Reading the interface of a minibinder for Cmr5

The starting design is a helical minibinder of 71 residues, modelled against the CRISPR type III-B/RAMP module-associated protein Cmr5 from a Blastocatellia bacterium. Every structure here is computed, and every verdict on binding is a prediction about the interface rather than a measurement.

Target: MLTRSQKLAQLVYEKVSAHGDRSKDEKDKYGAMAQKLPVLVRTAGLAQAIAFLEAKSKSKGGEMNGHLLKDLSGVLGLSSEEFVRKCREVELIGYLRLTQDVLAALLWFKRFSVSVLEDK

Starting binder: NEEERIIKEIFAGKTKEQQEVQAKLIKRMVGDDDNYEADESLFALARKLGVDTAEFMKFIVRLLEAKIRAQ

Co-folded model of the target and the binder:
């Protein structure tokens, strides 16, 4: 039986590895945002970090940011729309819990973006 | 235009040192640079200089939304 952390890592690995055959530019964009996003959560808070990711996903050339938003949302059991709404709207206790869950997932997104998507 | 107005709001009431670090972050966050490097040291400097980074990122999101509308 997998632990909660092992189940999370497995889900994230599946999401990240699905991008393994993309171009170097696409993989670099996904990985760069996966590295940036935990910094933004810590420095600006969850709501602003996710709003930034959503805005980037809608910009020209933002398709890989859209994939990251969808993948992160999916690991949390949510659609992208539900996830963005929750980050904007949840009350204090739910916000702290959601922030912890997002940071835990983002640790694996960052790690697997490096280990799976970068050339070594 | 809308982007210029938002930038003026970001800089309003800020010291020169705050404006300089904000300008560096705007370039990296809003620009068309596809290199999404971690800027933890720039955010740390901004906080050290008294910038409210949550408020600043609200403006960054507004800038991105304005840029999308101008597409």
């Amino acid at each position: 039986m997998l632990t909660r952390s092992q189940k999370l890592a497995q889900l994230v690995y599946e999401k990240v590895s699905a991008h393994g055959d993309r171009s170097k530019d696409e993989k670099d964009k996904y990985g760069a945002m996966a590295q940036k996003l935990p910094v933004l959560v810590r420095t600006a808070g969850l709501a602003q970090a996710i709003a930034f990711l959503e805005a980037k996903s809608k910009s020209k050339g933002g398709e890989m940011n859209g994939h990251l938003l969808k993948d992160l949302s999916g690991v949390l059991g949510l659609s992208s729309e539900e996830f963005v709404r929750k980050c904007r709207e949840v009350e204090l206790i739910g916000y702290l819990r959601l922030t912890q869950d997002v940071l835990a997932a983002l640790l694996w997104f960052k790690r697997f973006s490096v280990s799976v998507l970068e050339d070594k | 235009n809308e982007e210029e107005r938002i930038i003026k709001e970001i800089f309003a009431g800020k010291t020169k040192e705050q404006q300089e670090v904000q300008a560096k972050l705007i370039k990296r966050m809003v620009g068309d640079d596809d290199n999404y490097e971690a800027d933890e040291s720039l955010f740390a400097l901004a906080r050290k200089l008294g910038v409210d980074t949550a408020e600043f990122m609200k403006f960054i999101v507004r800038l991105l939304e304005a840029k999308i509308r101008a597409q």

Binder helix 4 lays A54, M57, I60, V61 and L64 across a hydrophobic patch formed by target A44, A51, F52 and A55. M29, from binder helix 2, also reaches target F52. On binder helix 3, F43 rests on target L40 and T43, while Y36 lies against target A32, M33, K36 and K56.

Each mutant is built on the reference, meaning the best design so far. All edits are in the binder, and target residues are always marked as such.

1. With D39→S, F43→L and L64→F, one would expect much weaker binding than the starting design's. The mutant has no reliable placement on the target. In the reference, D39 grazes target K36, F43 covers target L40 and T43, and L64 fits against target F52, A55 and K56. A smaller side chain at 43 may leave a gap and a ring at 64 may crowd its neighbours, but the effects can't be separated.

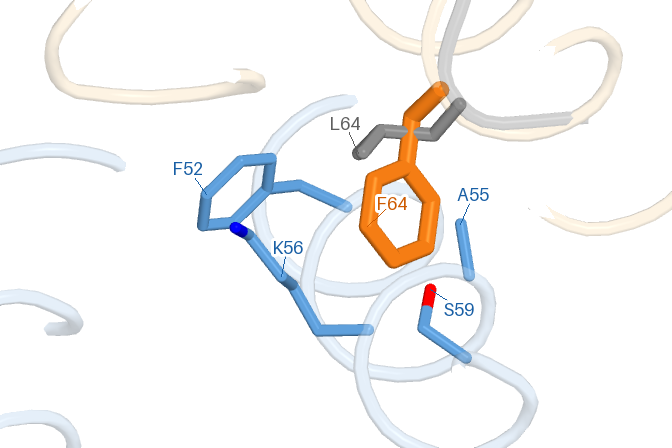
L64→F, laid onto the earlier pose near target F52, A55 and K56, with the old side chain gray, the new one orange and target residues blue. Each close-up shows one of several predicted models, with close polar atoms joined by dashes; the text counts only contacts that most of the models share.

2. Y36→F, R47→F and A54→L on this target: probable impairment. F36 keeps target M33 and K36 but loses target A32 and K56, and F47 gives up arginine's faint touch on target T43. L54 meets target Q48 instead of target A44, while M57 loses its hold on target Q48. Leucine may be too long for the alanine's spot, though the missing tyrosine hydroxyl could matter too.

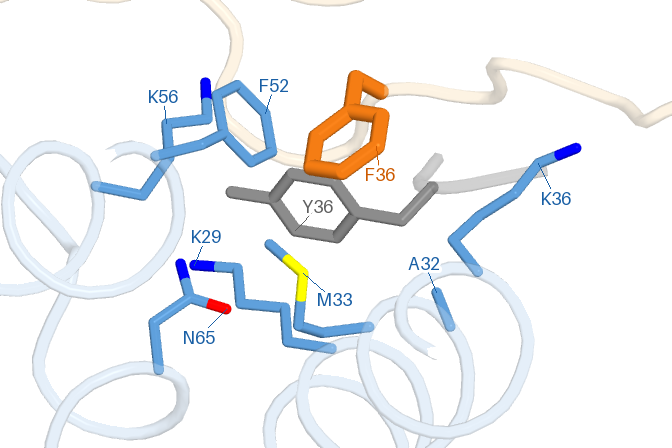
Y36→F, with target A32, M33, K36 and K56 among the residues drawn.

3. Introduced together, V30→R, Y36→W and Q71→W severely compromise predicted affinity. No convincing complex forms in the model. V30 and Q71 originally just brush target K56 and K60, respectively, whereas Y36 is well engaged. Arginine beside a lysine could be repelled, and tryptophan may not fit the tyrosine's place.

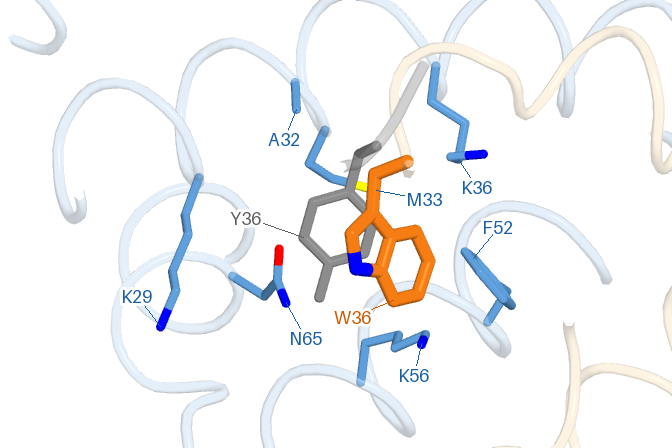
Y36→W, laid onto the earlier pose near target A32, M33, K36 and K56.

4. Next come A38→D, D39→N and R47→V, and this binder is predicted to bind more weakly than the reference. Positions 38 and 47 lose their light touches on target V39 and T43, while N39 still skims target K36. Removing a negative charge near that lysine is a plausible cost, but such marginal contacts explain little.

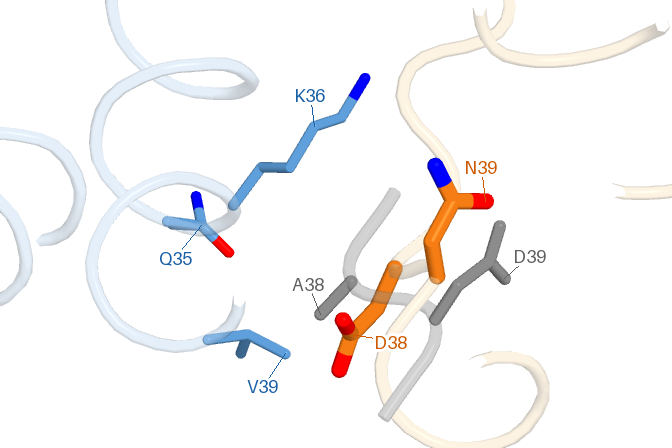
A38→D and D39→N, with target Q35, K36 and V39.

5. One would expect the M29→F, Y36→F and F43→W mutant to bind far less tightly than the reference. Its position on the target is uncertain. All the edits hit packing residues: M29 on target F52, Y36 around target K36, and F43 on target L40 and T43. The replacements are hydrophobic, so the trouble may be shape, with bulkier rings at 29 and 43.

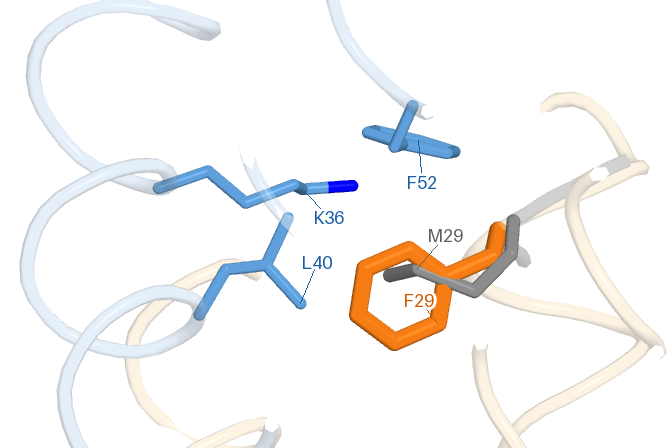
M29→F, with target K36, L40 and F52.

6. F11→K alone: probable impairment, and a large one. The model no longer settles on a binding pose. F11 sits on helix 1 and has no lasting contact with the target, so the interface doesn't explain this. An indirect effect through the binder's own packing is possible.

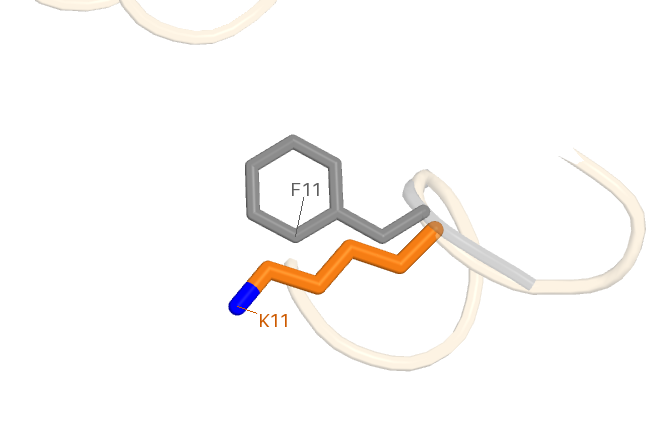
F11→K, laid onto the earlier pose, with no target residue near enough to draw.

7. E40→Q, A54→V and V61→A give a predicted affinity that is badly compromised. Again there is no dependable pose. In the reference, E40 leans on target V39, A54 on target A44, and V61 on target A51 and F52. Trimming V61 probably leaves the hydrophobic patch less well covered, although either other edit could contribute.

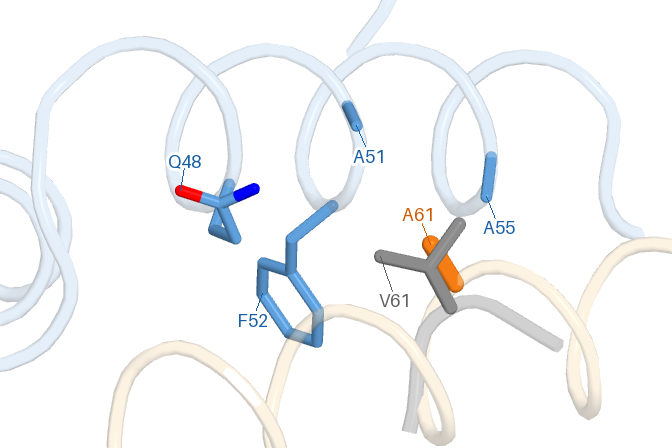
V61→A, with target Q48, A51, F52 and A55.

8. Now take F11→K, N35→D and F59→K. This binder is predicted to bind more strongly and becomes the reference, carrying all three edits forward. None of these positions holds a steady target contact before or after, but Y36, next to the new loop aspartate, picks up target Q35. Since F11→K does so poorly alone, its effect evidently depends on its company. The contacts don't reveal why.

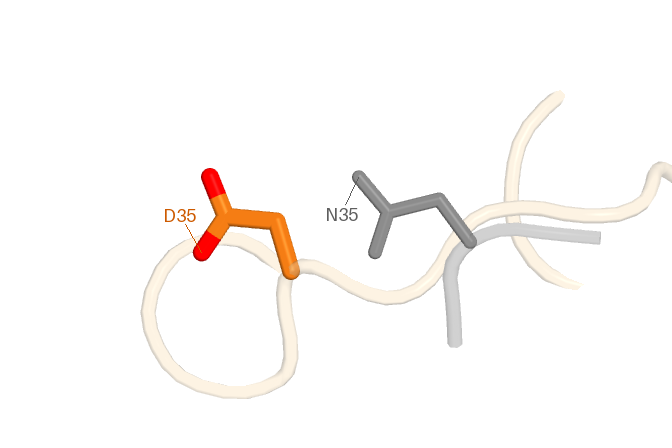
N35→D, with the old binder laid onto the new pose and no target residue near enough to draw.

9. With A46→M, one would expect tighter binding than the reference's, and the edit is kept. Neither side chain at this helix 3 position steadily touches the target. Elsewhere, D34 gains packing on target A32, and M57 on target L40. The longer methionine may fill space within the binder and adjust how its helices present those residues.

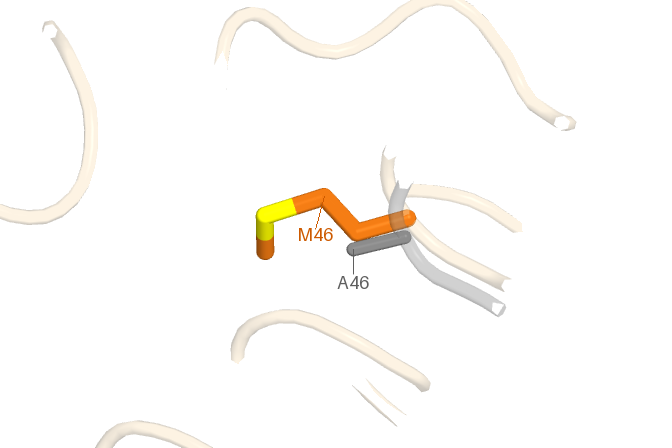
A46→M, with no target residue near enough to draw.

10. R28→Q on this target: probable impairment, by a wide margin. R28, on helix 2, only grazes target K36, and glutamine makes no stable contact. Although M57 gains target Q48, M29 loses target K36, D34 loses target A32, and the V30 backbone loses its hydrogen bond to target K56. I infer that arginine helps position the end of helix 2 and the following loop.

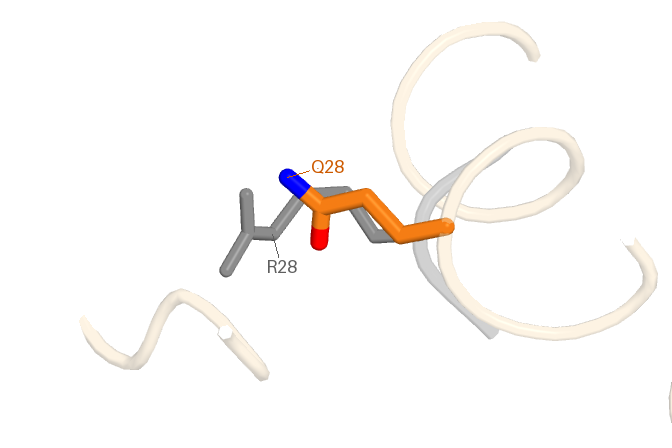
R28→Q, with no target residue near enough to draw.

11. Introduced by itself, A54→P sharply compromises modelled affinity. The alanine packs against target A44, but the proline mutant finds no trustworthy pose. Proline lacks a backbone NH and adds a rigid ring, which may disturb helix 4 or clash at this close approach.

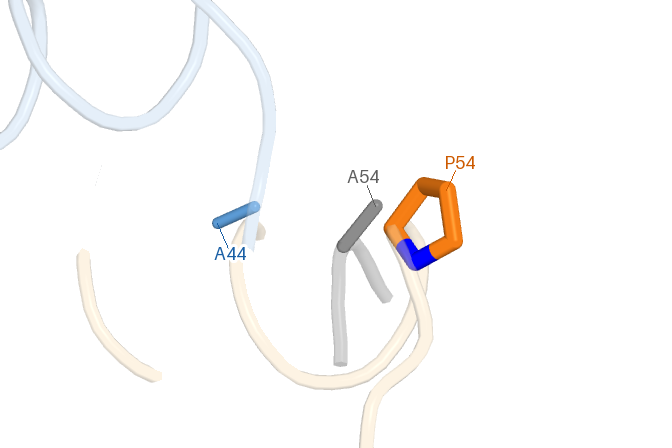
A54→P, laid onto the earlier pose beside target A44.

12. The next mutant has E4→K, R5→E and S41→E. It is predicted to bind more strongly, so it becomes the reference with all three edits. The edited positions stay out of steady contact, yet D32 gains a salt bridge to target K56 while M57 lets go of target L40. A slightly more negative binder may suit this lysine-rich site, but no single edit can take the credit.

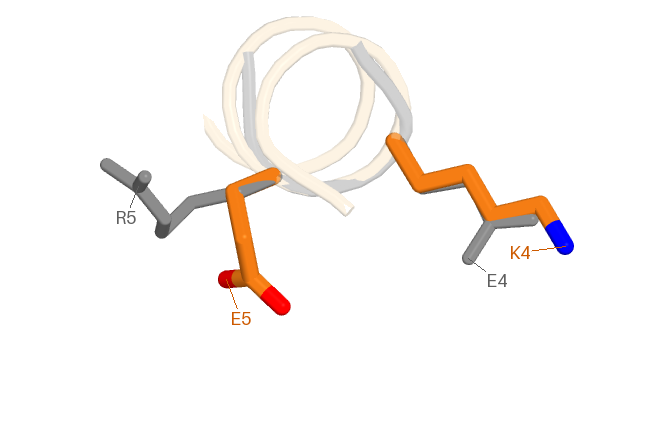
E4→K and R5→E, with no target residue near enough to draw.

13. One would expect A54→V, K58→V and V61→S to weaken binding greatly. V54 still packs on target A44, V58 still packs on target Q48, and M57 regains target L40. The clearest loss is at 61, where valine's packing on target A51 and F52 dwindles to a faint touch. A small polar serine seems poorly suited there. However, both mutants that shrink V61 also carry A54→V, so the blame remains shared.

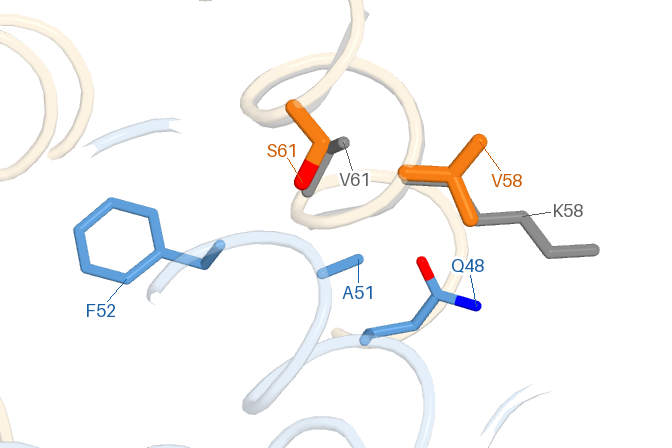
V61→S and K58→V, with target Q48, A51 and F52.

14. Y36→H, F43→D and I68→V: probable impairment. Position 36 trades target Q35, K36, V39 and K110 for target D28 and A32. D43 leaves target L40 and T43 for target V39, and the shorter V68 keeps target S59 but loses target A55 and K58. Binder L42 and M46 pick up packing, but M29 loses target K36, and both V30 and D32 lose target K56. Helix 3 appears to reseat, perhaps because aspartate is a poor cover for a leucine.

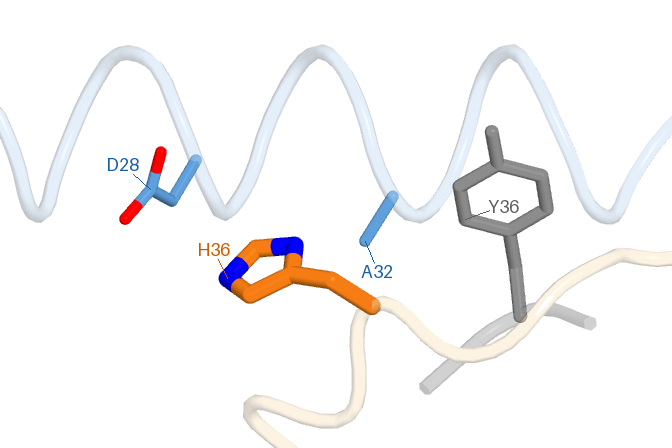
Y36→H, with the old binder laid onto the new pose, beside target D28 and A32.

15. On its own, T53→I gives a predicted affinity that is compromised. Threonine hydrogen-bonds to the backbone of target T43, which isoleucine's side chain cannot do. I53 packs on target A44 instead, while A54 loses that residue and I68 loses target A55. The hydroxyl probably helps pin helix 4 in register.

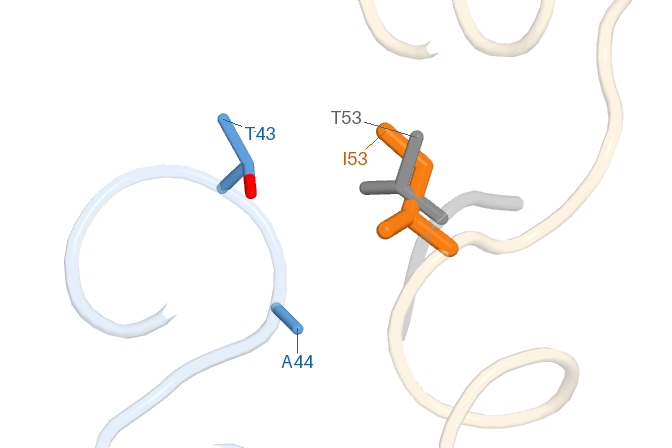
T53→I, with target T43 and A44.

16. With M29→F, F43→A and K58→E, the binder is predicted to bind far more weakly than the reference. The pose moves. F29 keeps target F52 and its backbone bond to target K56, but swaps target K36 for target L40. A43 loses target L40 and T43 and merely brushes target V39, and E58 hardly reaches target Q48. Y36 loses target K36, and V30 and D32 lose target K56. Removing the ring at 43 may let the binder slide, though the edits aren't isolated.

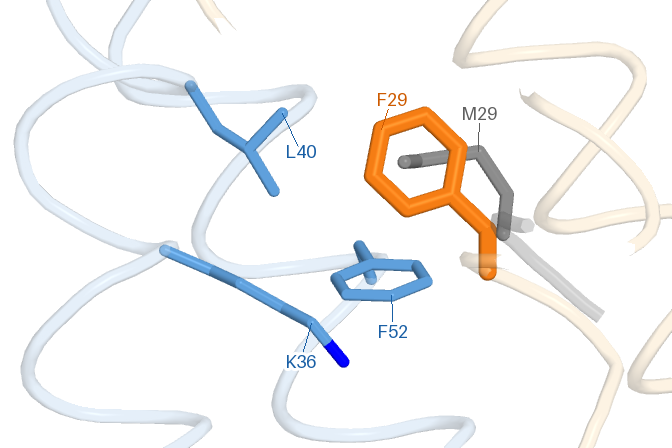
M29→F, with target K36, L40 and F52.

The best design overall is mutant 12, with a confidently modelled interface and much better predicted binding than the start. It carries E4→K, R5→E, F11→K, N35→D, S41→E, A46→M and F59→K, none of which steadily touches the target.

Final binder: NEEKEIIKEIKAGKTKEQQEVQAKLIKRMVGDDDDYEADEELFALMRKLGVDTAEFMKKIVRLLEAKIRAQ

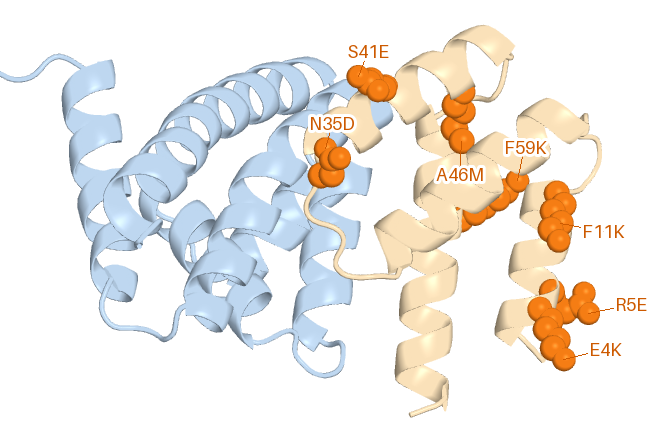
The whole final complex, with the target pale blue, the binder pale orange and side chains that differ from the start as orange spheres.

So what does Cmr5 want? The predictions favor a fitted hydrophobic cover over target F52 and its neighbours, supplied by binder M29, M57, I60, V61, L64 and I68. They favor a small alanine at 54 against target A44, and a threonine hydroxyl at 53 for the backbone of target T43. On helix 3, they favor keeping Y36 beside target K36 and F43 over target L40 and T43, although those positions are only tested alongside other edits.

At the rim, the favored design meets lysines with acids, pairing binder D32 with target K56 and binder D39 with target K36. The backbone from binder R28 to D33 adds hydrogen bonds to the same lysines, and R28 is worth keeping.

The predictions argue against proline at 54, isoleucine at 53, glutamine at 28 and F11→K without its companion edits. Less directly, they argue against enlarging A54, shrinking V61 or replacing the aromatic residues at 36 and 43. What they favor is preserving the contact face and exploring the positions around and behind it.